# Side-chain changes in a nanobody against a cyclophilin-like protein

Target, a cyclophilin-like domain-containing protein from Pasteurellaceae: MRKTGLLSLLLSIFMLPNAAAENTVKYRGNTMNITIGQSTFSTELADTKAAQELTALLPLTLEMQDHLSNEKFAELPKDLSRNDQAVGRIEAGDIMLWGGNTLVVFYESFQSSYRYTKLGKIKNTAQLKNAVGAGKVTMTFSP

Starting nanobody: QVQLQESGGGLVQPGGSLRLSCAASGTTYPLGFMGWYRQAPGKERELVASIDIYPKAKYAESVEGRFTISRDNVKNTLYLQMNSLKPEDTAMYYCRDDERDSWGQGTQVTVSS

Backbone model:
Amino acid sequence: MRKTGLLSLLLSIFMLPNAAAENTVKYRGNTMNITIGQSTFSTELADTKAAQELTALLPLTLEMQDHLSNEKFAELPKDLSRNDQAVGRIEAGDIMLWGGNTLVVFYESFQSSYRYTKLGKIKNTAQLKNAVGAGKVTMTFSP
Amino acid sequence: QVQLQESGGGLVQPGGSLRLSCAASGTTYPLGFMGWYRQAPGKERELVASIDIYPKAKYAESVEGRFTISRDNVKNTLYLQMNSLKPEDTAMYYCRDDERDSWGQGTQVTVSS
């Protein structure tokens, strides 16, 4: 198992430059849409195995629950491959995988010490917070 | 790299209650997916309850309705409230950090008349 003791320096984690340190293939044609009520948001999928696996599950309609007025989350129908990384700063529109099967859509920006696998990001977030609203919200994820 | 220390076990009569605690230290990032497991003599270790950061909790069927898992992220402490205890709950109880695959030493719970 890798040395989790590397986590002794949260500042070091926040300063890690290596989100692109892997030999990754850029998915230029890989997009996903999120429909919330009457609004549709275009996303850019991350260059991760989990993001590829997510596309194989689409379309999905999920009843999303709210967490801390920062993010909406729901369980996926199956586990995806994890490659958890320290994120540091979450930005509104970030889409992450927690714990293998939890899809998370962030609608606020803030500092986070948690580790996630990147799934993607919403390109234009200007109306995102208004669209998701307070509480539970239904989101449809489609090719 | 995380160190987990369980406490709160002991001897209790059937129908009684215990609250287990698991204090975590030695980590520079917060706890993620955590769980309580138990092992009775001669049996395999089994999941009792799990909880994540949202906090989504899941329970073994044998304890649902009687046990409650919870967490305090400020204190980095995991709890298991055990009510309506039965002799079948007698076991060594272990806290696990699932993300780091780390275990505590265990705390004994004995339910007998």

The site on the target combines strand residues (H67, E71, F73, E75, W98, N101, T102, V104, F106) with loop residues (L68, Q111, S112, S113, Y114, Y116). At the start, CDR2 makes most of the contacts, while binder P30 in CDR1 rests against target Y114. Numbering runs sequentially along each chain and follows no antibody scheme.

All structures and binding effects here are predicted by computation, and none is measured. Each step changes the reference, the best design up to that point.

## 1. E99W

Binder E99, in CDR3, has no lasting contact with the target. Tryptophan here comes out behind in the prediction and is dropped. The variant has no reliable pose, and since the glutamate holds no contact to lose, the contacts leave this unexplained.

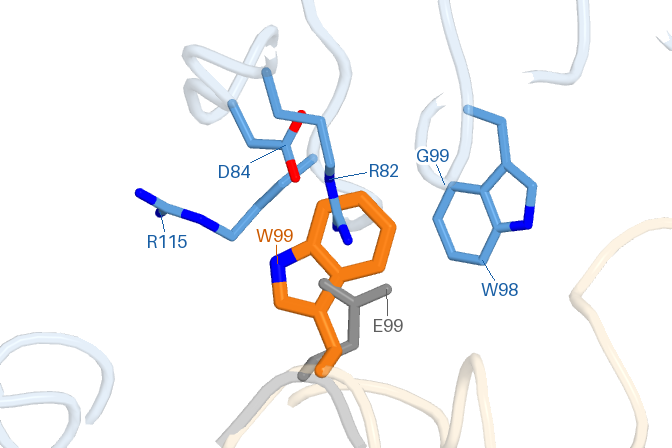
E99W overlaid on the reference pose near target R82, W98 and R115, with the old side chain gray, the new one orange and target residues blue. Dashes in these pictures mark polar contacts in a single prediction; the description keeps to bonds found in a majority of the models.

## 2. Y29E/G32A

In CDR1, binder Y29 only grazes target S113, and G32 only grazes target W98. The pair gives a large predicted gain and becomes the reference.

The pose shifts. E29 hydrogen-bonds to the side chain and backbone of target S113 and packs against Y114, while A32 meets target W98 and Y114. Binder P30 trades its packing on Y114 for a backbone hydrogen bond to it. A carboxylate plausibly suits the loop's donors, and a methyl the nearby rings, but their shares cannot be separated.

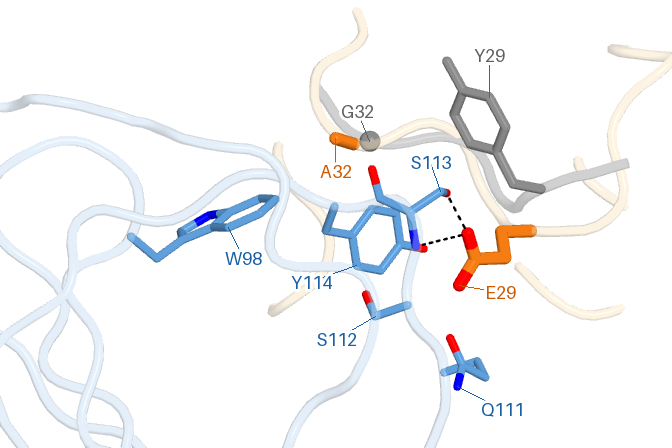
Y29E/G32A, with the earlier binder overlaid on the variant's pose, beside target W98, S113 and Y114.

## 3. Y54F

Binder Y54, in CDR2, lies against target H67, F73, W98 and T102 and hydrogen-bonds to E71. Removing its hydroxyl brings a large predicted loss, so the reference stands. No dependable pose emerges. Phenylalanine keeps the ring, which suggests that this spot also needs a polar partner for target E71.

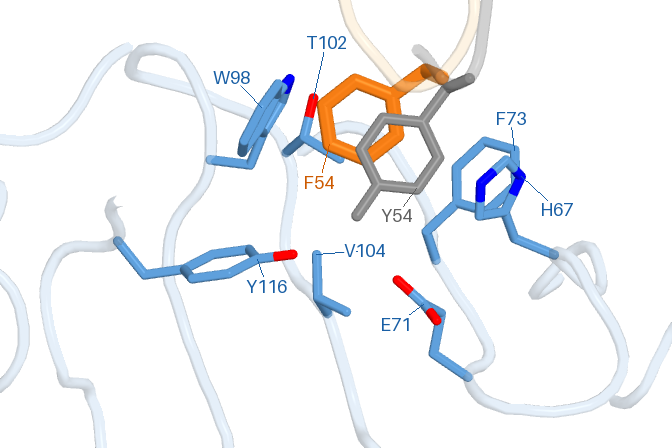
Y54F overlaid on the reference pose among target H67, E71, F73 and W98.

## 4. Y54R

Arginine now replaces the same tyrosine, with its ring packing and its bond to target E71. The variant comes out far behind in the prediction, with no convincing placement, and is set aside. Arginine could in principle pair with a glutamate, but its flexible, charged chain probably substitutes poorly for a ring among aromatic neighbours.

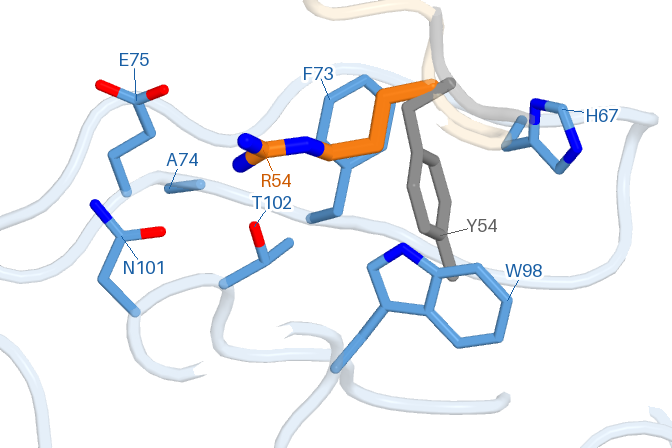
Y54R overlaid on the reference pose near target H67, F73, W98 and T102.

## 5. K56E

Binder K56, in CDR2, packs against target E75, forms a salt bridge with it and hydrogen-bonds to N101. Reversing the charge causes a large predicted loss, and lysine stays. The variant finds no trustworthy pose, likely because an attraction to E75 becomes a repulsion between two acids.

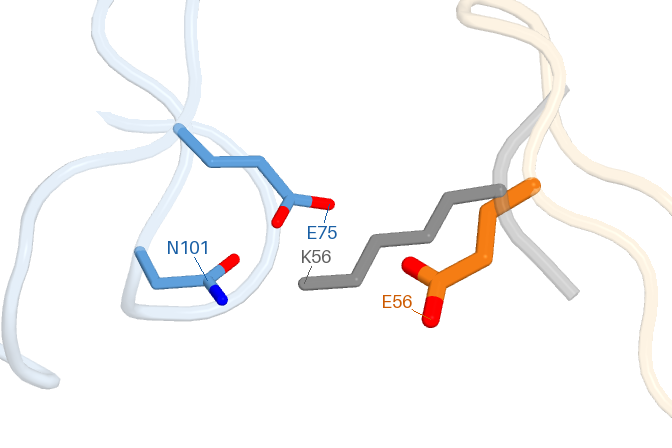
K56E beside target E75 and N101.

## 6. F33A/D52E

Binder F33 in CDR1 and D52 in CDR2 both lean on target W98, and D52 also hydrogen-bonds to it. The prediction is about level, and neither change is kept.

A33 loses touch with the target, while E52 retains the bond. In a shifted pose, binder I53 reaches target H67, Y54 bonds to Y116 and P55 meets F73, but binder K56 stops packing on E75. These differences may cancel.

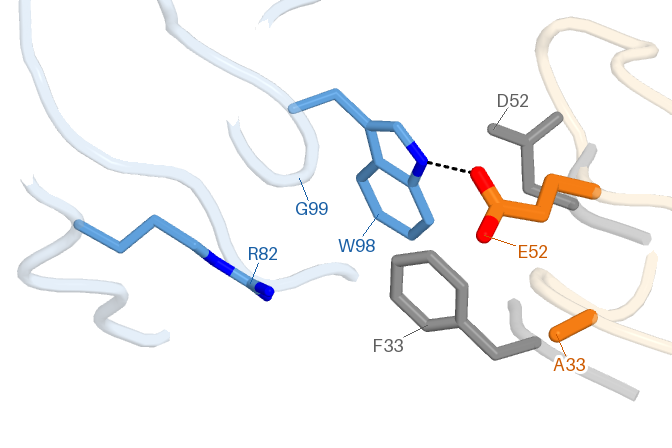
F33A/D52E near target R82, W98 and G99.

## 7. D52T/I53F

Binder D52 supplies a hydrogen bond to target W98, and its neighbour I53 sits against W98 and Y114. This pair comes out behind in the prediction and is discarded.

F53 adds target H67 and L68, and binder Y54 gains packing and a bond with Y116. However, T52 only packs on W98, binder A32 loses both its aromatic partners, and K56 loses its bond to target N101. The bulkier ring may crowd its neighbours, or the missing bond to W98 may be the cost.

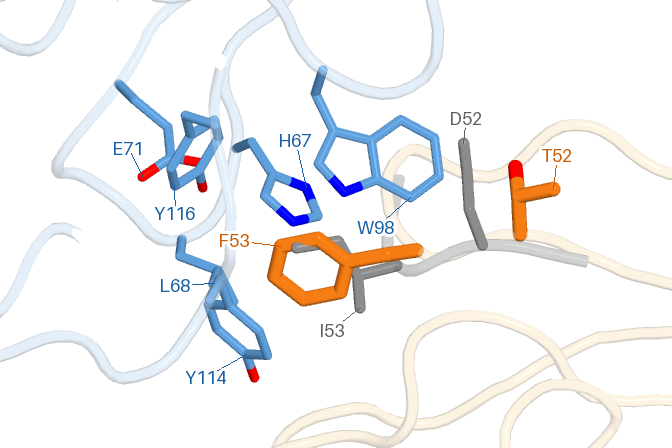
D52T/I53F among target H67, L68, W98 and Y114.

## 8. P30F/I53F

Binder P30 bonds through its backbone to target Y114, and I53 packs on Y114 and W98. Two phenylalanines produce a large predicted loss, leaving the reference in place. No reliable pose remains. F53 is compatible with a pose in step 7, so losing proline's rigidity or crowding two rings near Y114 may be responsible.

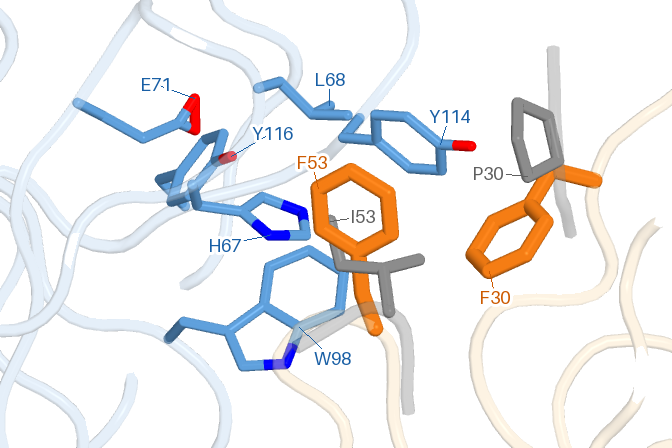
P30F/I53F near target L68, W98 and Y114.

## 9. I53L/Y54T

Binder I53 touches target W98 and Y114, while Y54 spans H67, F73, W98 and T102 and bonds to E71. The variant falls far behind in the prediction and is not kept. Its placement is uncertain. Given steps 3 and 4, the likelier cause is threonine, which lacks tyrosine's ring and reach.

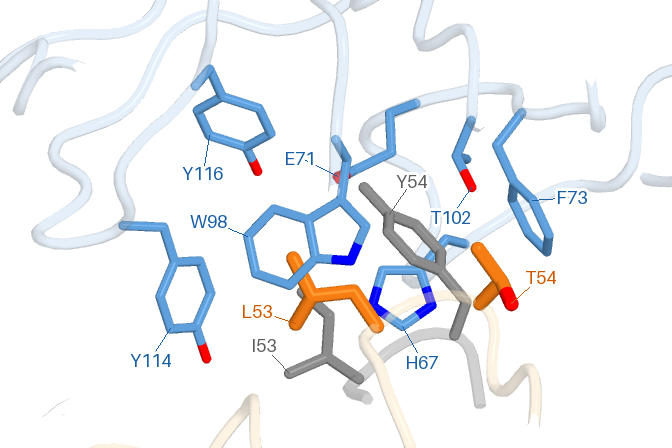
I53L/Y54T overlaid on the reference pose among target H67, E71, W98 and Y114.

## 10. F33E

Binder F33 contacts only target W98. Glutamate makes little predicted difference, so phenylalanine remains. E33 still packs on W98, and binder Y54 picks up a bond to target Y116. Together with step 6, this suggests that the ring at position 33 is dispensable.

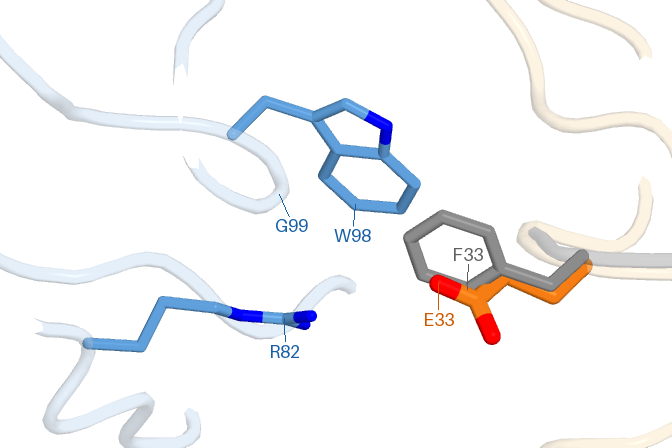
F33E near target R82, W98 and G99.

## 11. F33N/Y54I

Both binder rings touch target W98, and Y54 also holds H67, F73, T102 and its bond to E71. The result is a large predicted loss, and the pair is dropped. No credible pose is found. Position 33 tolerates other side chains, so suspicion falls on isoleucine, which offers neither an aromatic face nor a hydroxyl.

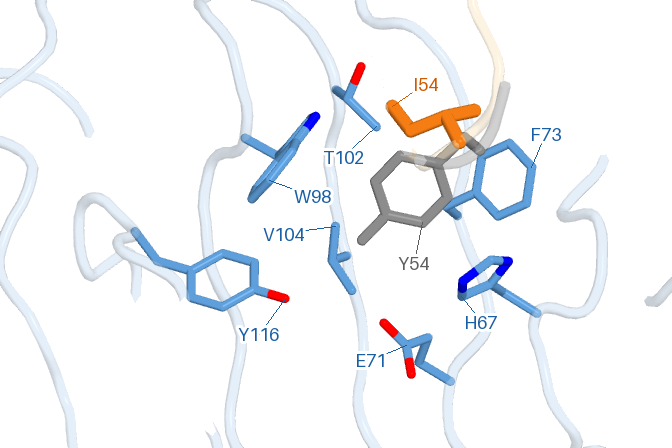
Y54I, from F33N/Y54I, overlaid on the reference pose among target H67, E71, F73 and W98.

## 12. I53L

Binder I53, which rests on target W98 and Y114, now changes alone. Leucine comes out ahead in the prediction and joins the reference.

L53 keeps both partners and adds target H67. Binder Y54 gains packing and a hydrogen bond with Y116, although K56 no longer packs on E75. Moving the branch one carbon outward probably fits these rings better without adding bulk. This also points to Y54T as the trouble in step 9.

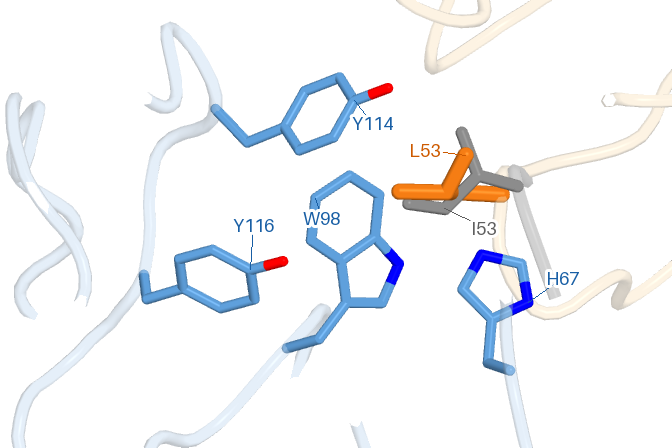
I53L among target H67, W98, Y114 and Y116.

## 13. Y54E

Binder Y54 now packs against target H67, E71, F73, W98, T102, V104 and Y116, bonding to E71 and Y116. With glutamate the predicted loss is large, and tyrosine stays. The variant has no settled pose, plausibly because it removes the ring and brings a negative charge toward E71.

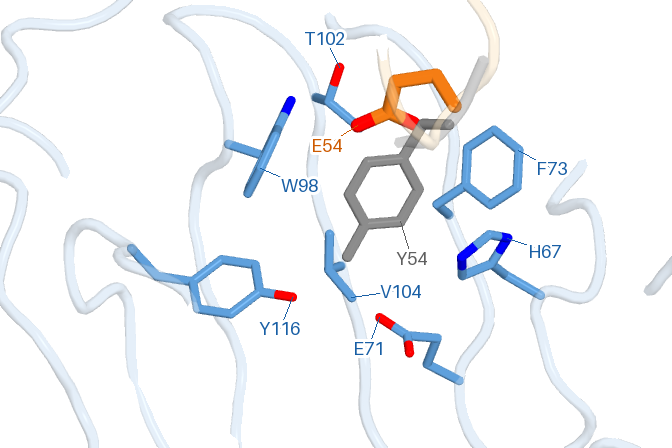
Y54E overlaid on the reference pose among target E71, F73, W98 and Y116.

## 14. D52T/L53R

Binder D52 hydrogen-bonds to target W98, and L53 nestles against H67, W98 and Y114. The pair lands far behind in the prediction and is abandoned. No reliable pose results. A charged arginine may be hard to bury in leucine's place, though threonine, also present in the loss at step 7, could contribute.

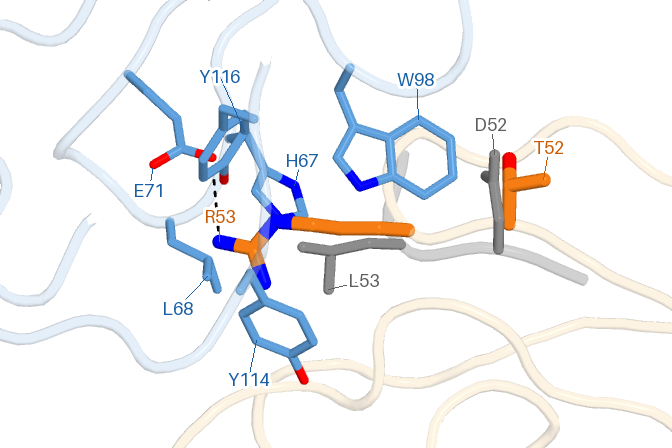
D52T/L53R near target H67, W98 and Y114.

## 15. D52E

Binder D52 has just its hydrogen bond to target W98. Lengthening it by one carbon yields a predicted gain, and the variant becomes the reference. E52 makes the same bond, so the contacts do not explain the result, though extra reach may improve the geometry. The level outcome in step 6 involves this change too, but alongside F33A and before I53L.

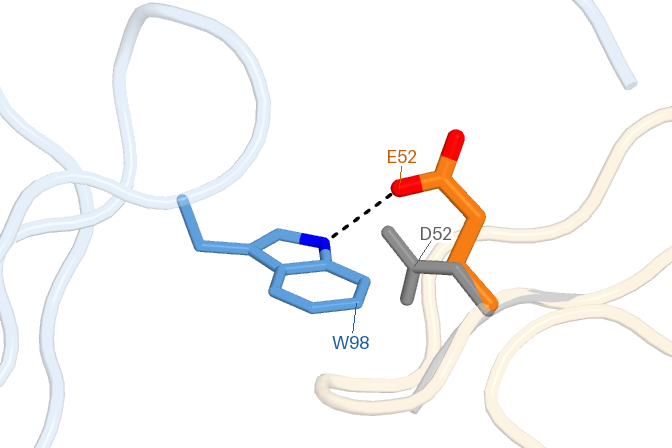
D52E beside target W98.

## 16. R100T

Binder R100, in CDR3, makes no persistent contact with the target. Threonine leaves the prediction essentially unchanged and is not adopted. T100 makes no such contact either, consistent with a position outside the interface.

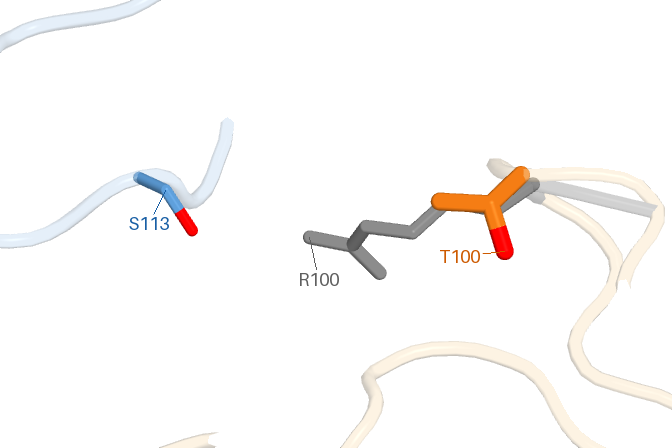
R100T with target S113.

## 17. Y54N

Binder Y54 bonds to target E71 and Y116 while packing against H67, F73, W98, T102, V104 and Y116. Asparagine comes out far behind in the prediction, so the reference holds. The pose is again unreliable. An amide can hydrogen-bond, but this one is probably too short to reach tyrosine's partners or fill its space.

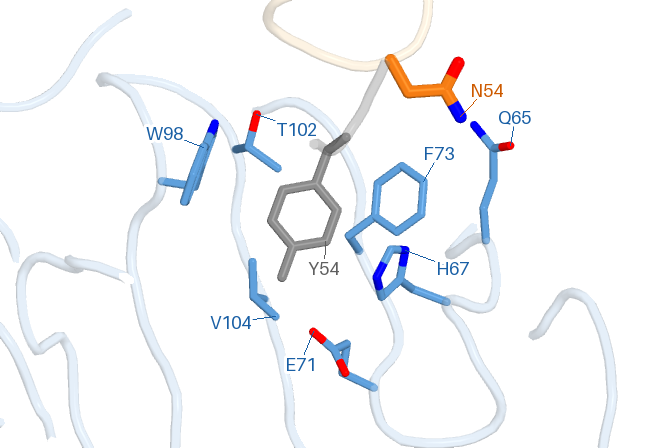
Y54N overlaid on the reference pose near target H67, E71, F73 and W98.

## 18. L31P/P55F

Binder L31, in CDR1, has no stable target contact, and P55, in CDR2, touches target F73. Together the changes give a predicted gain and are kept.

F55 packs on target H67 as well as F73, and the binder's framework residue N73 gains a hydrogen bond to H67. P31 stays out of contact. The new ring may cover more of the strand surface, and proline may stiffen CDR1, but neither is tested alone.

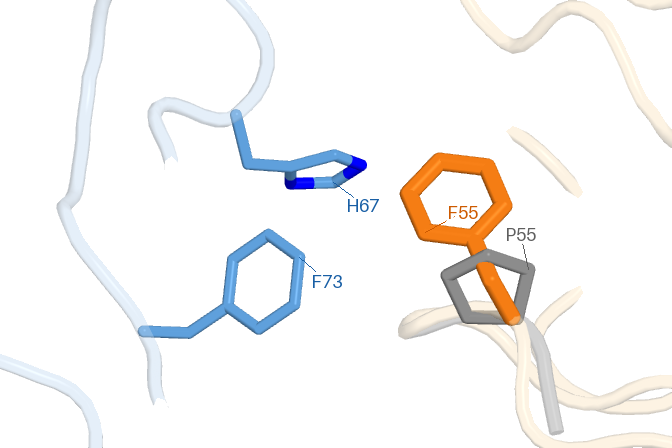
P55F, from L31P/P55F, beside target H67 and F73.

## The final design and what the target wants

The best design overall carries Y29E/L31P/G32A/D52E/I53L/P55F: QVQLQESGGGLVQPGGSLRLSCAASGTTEPPAFMGWYRQAPGKERELVASIELYFKAKYAESVEGRFTISRDNVKNTLYLQMNSLKPEDTAMYYCRDDERDSWGQGTQVTVSS

It comes out far ahead of the start in the prediction, with a confidently modelled interface.

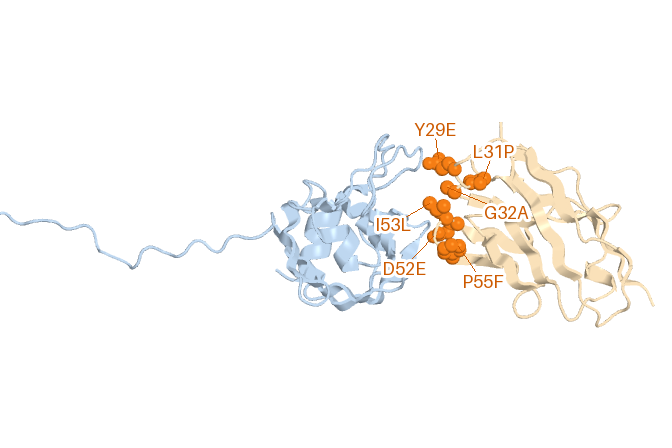
The whole final complex, with the target pale blue, the binder pale orange and side chains that differ from the start as orange spheres.

The predictions favor an interface built on CDR2, centred on tyrosine at binder position 54. Its ring lies among target H67, F73 and W98, and its hydroxyl reaches E71 and Y116. Around it, they favor glutamate at 52 to bond with target W98, leucine at 53 against H67, W98 and Y114, and lysine at 56 opposite E75. Phenylalanine at 55, over target H67 and F73, is favored in combination with proline at 31.

In CDR1, the favored pairing is glutamate at 29 for target S113 and a small alanine at 32 against W98 and Y114, with binder P30 bonding through its backbone to Y114. Binder positions 33 and 100 appear tolerant.

The predictions argue against every tested replacement of binder Y54, an acid at 56 and tryptophan at 99. They also disfavor phenylalanine or arginine at 53, threonine at 52 and phenylalanine at 30, although these appear only in pairs.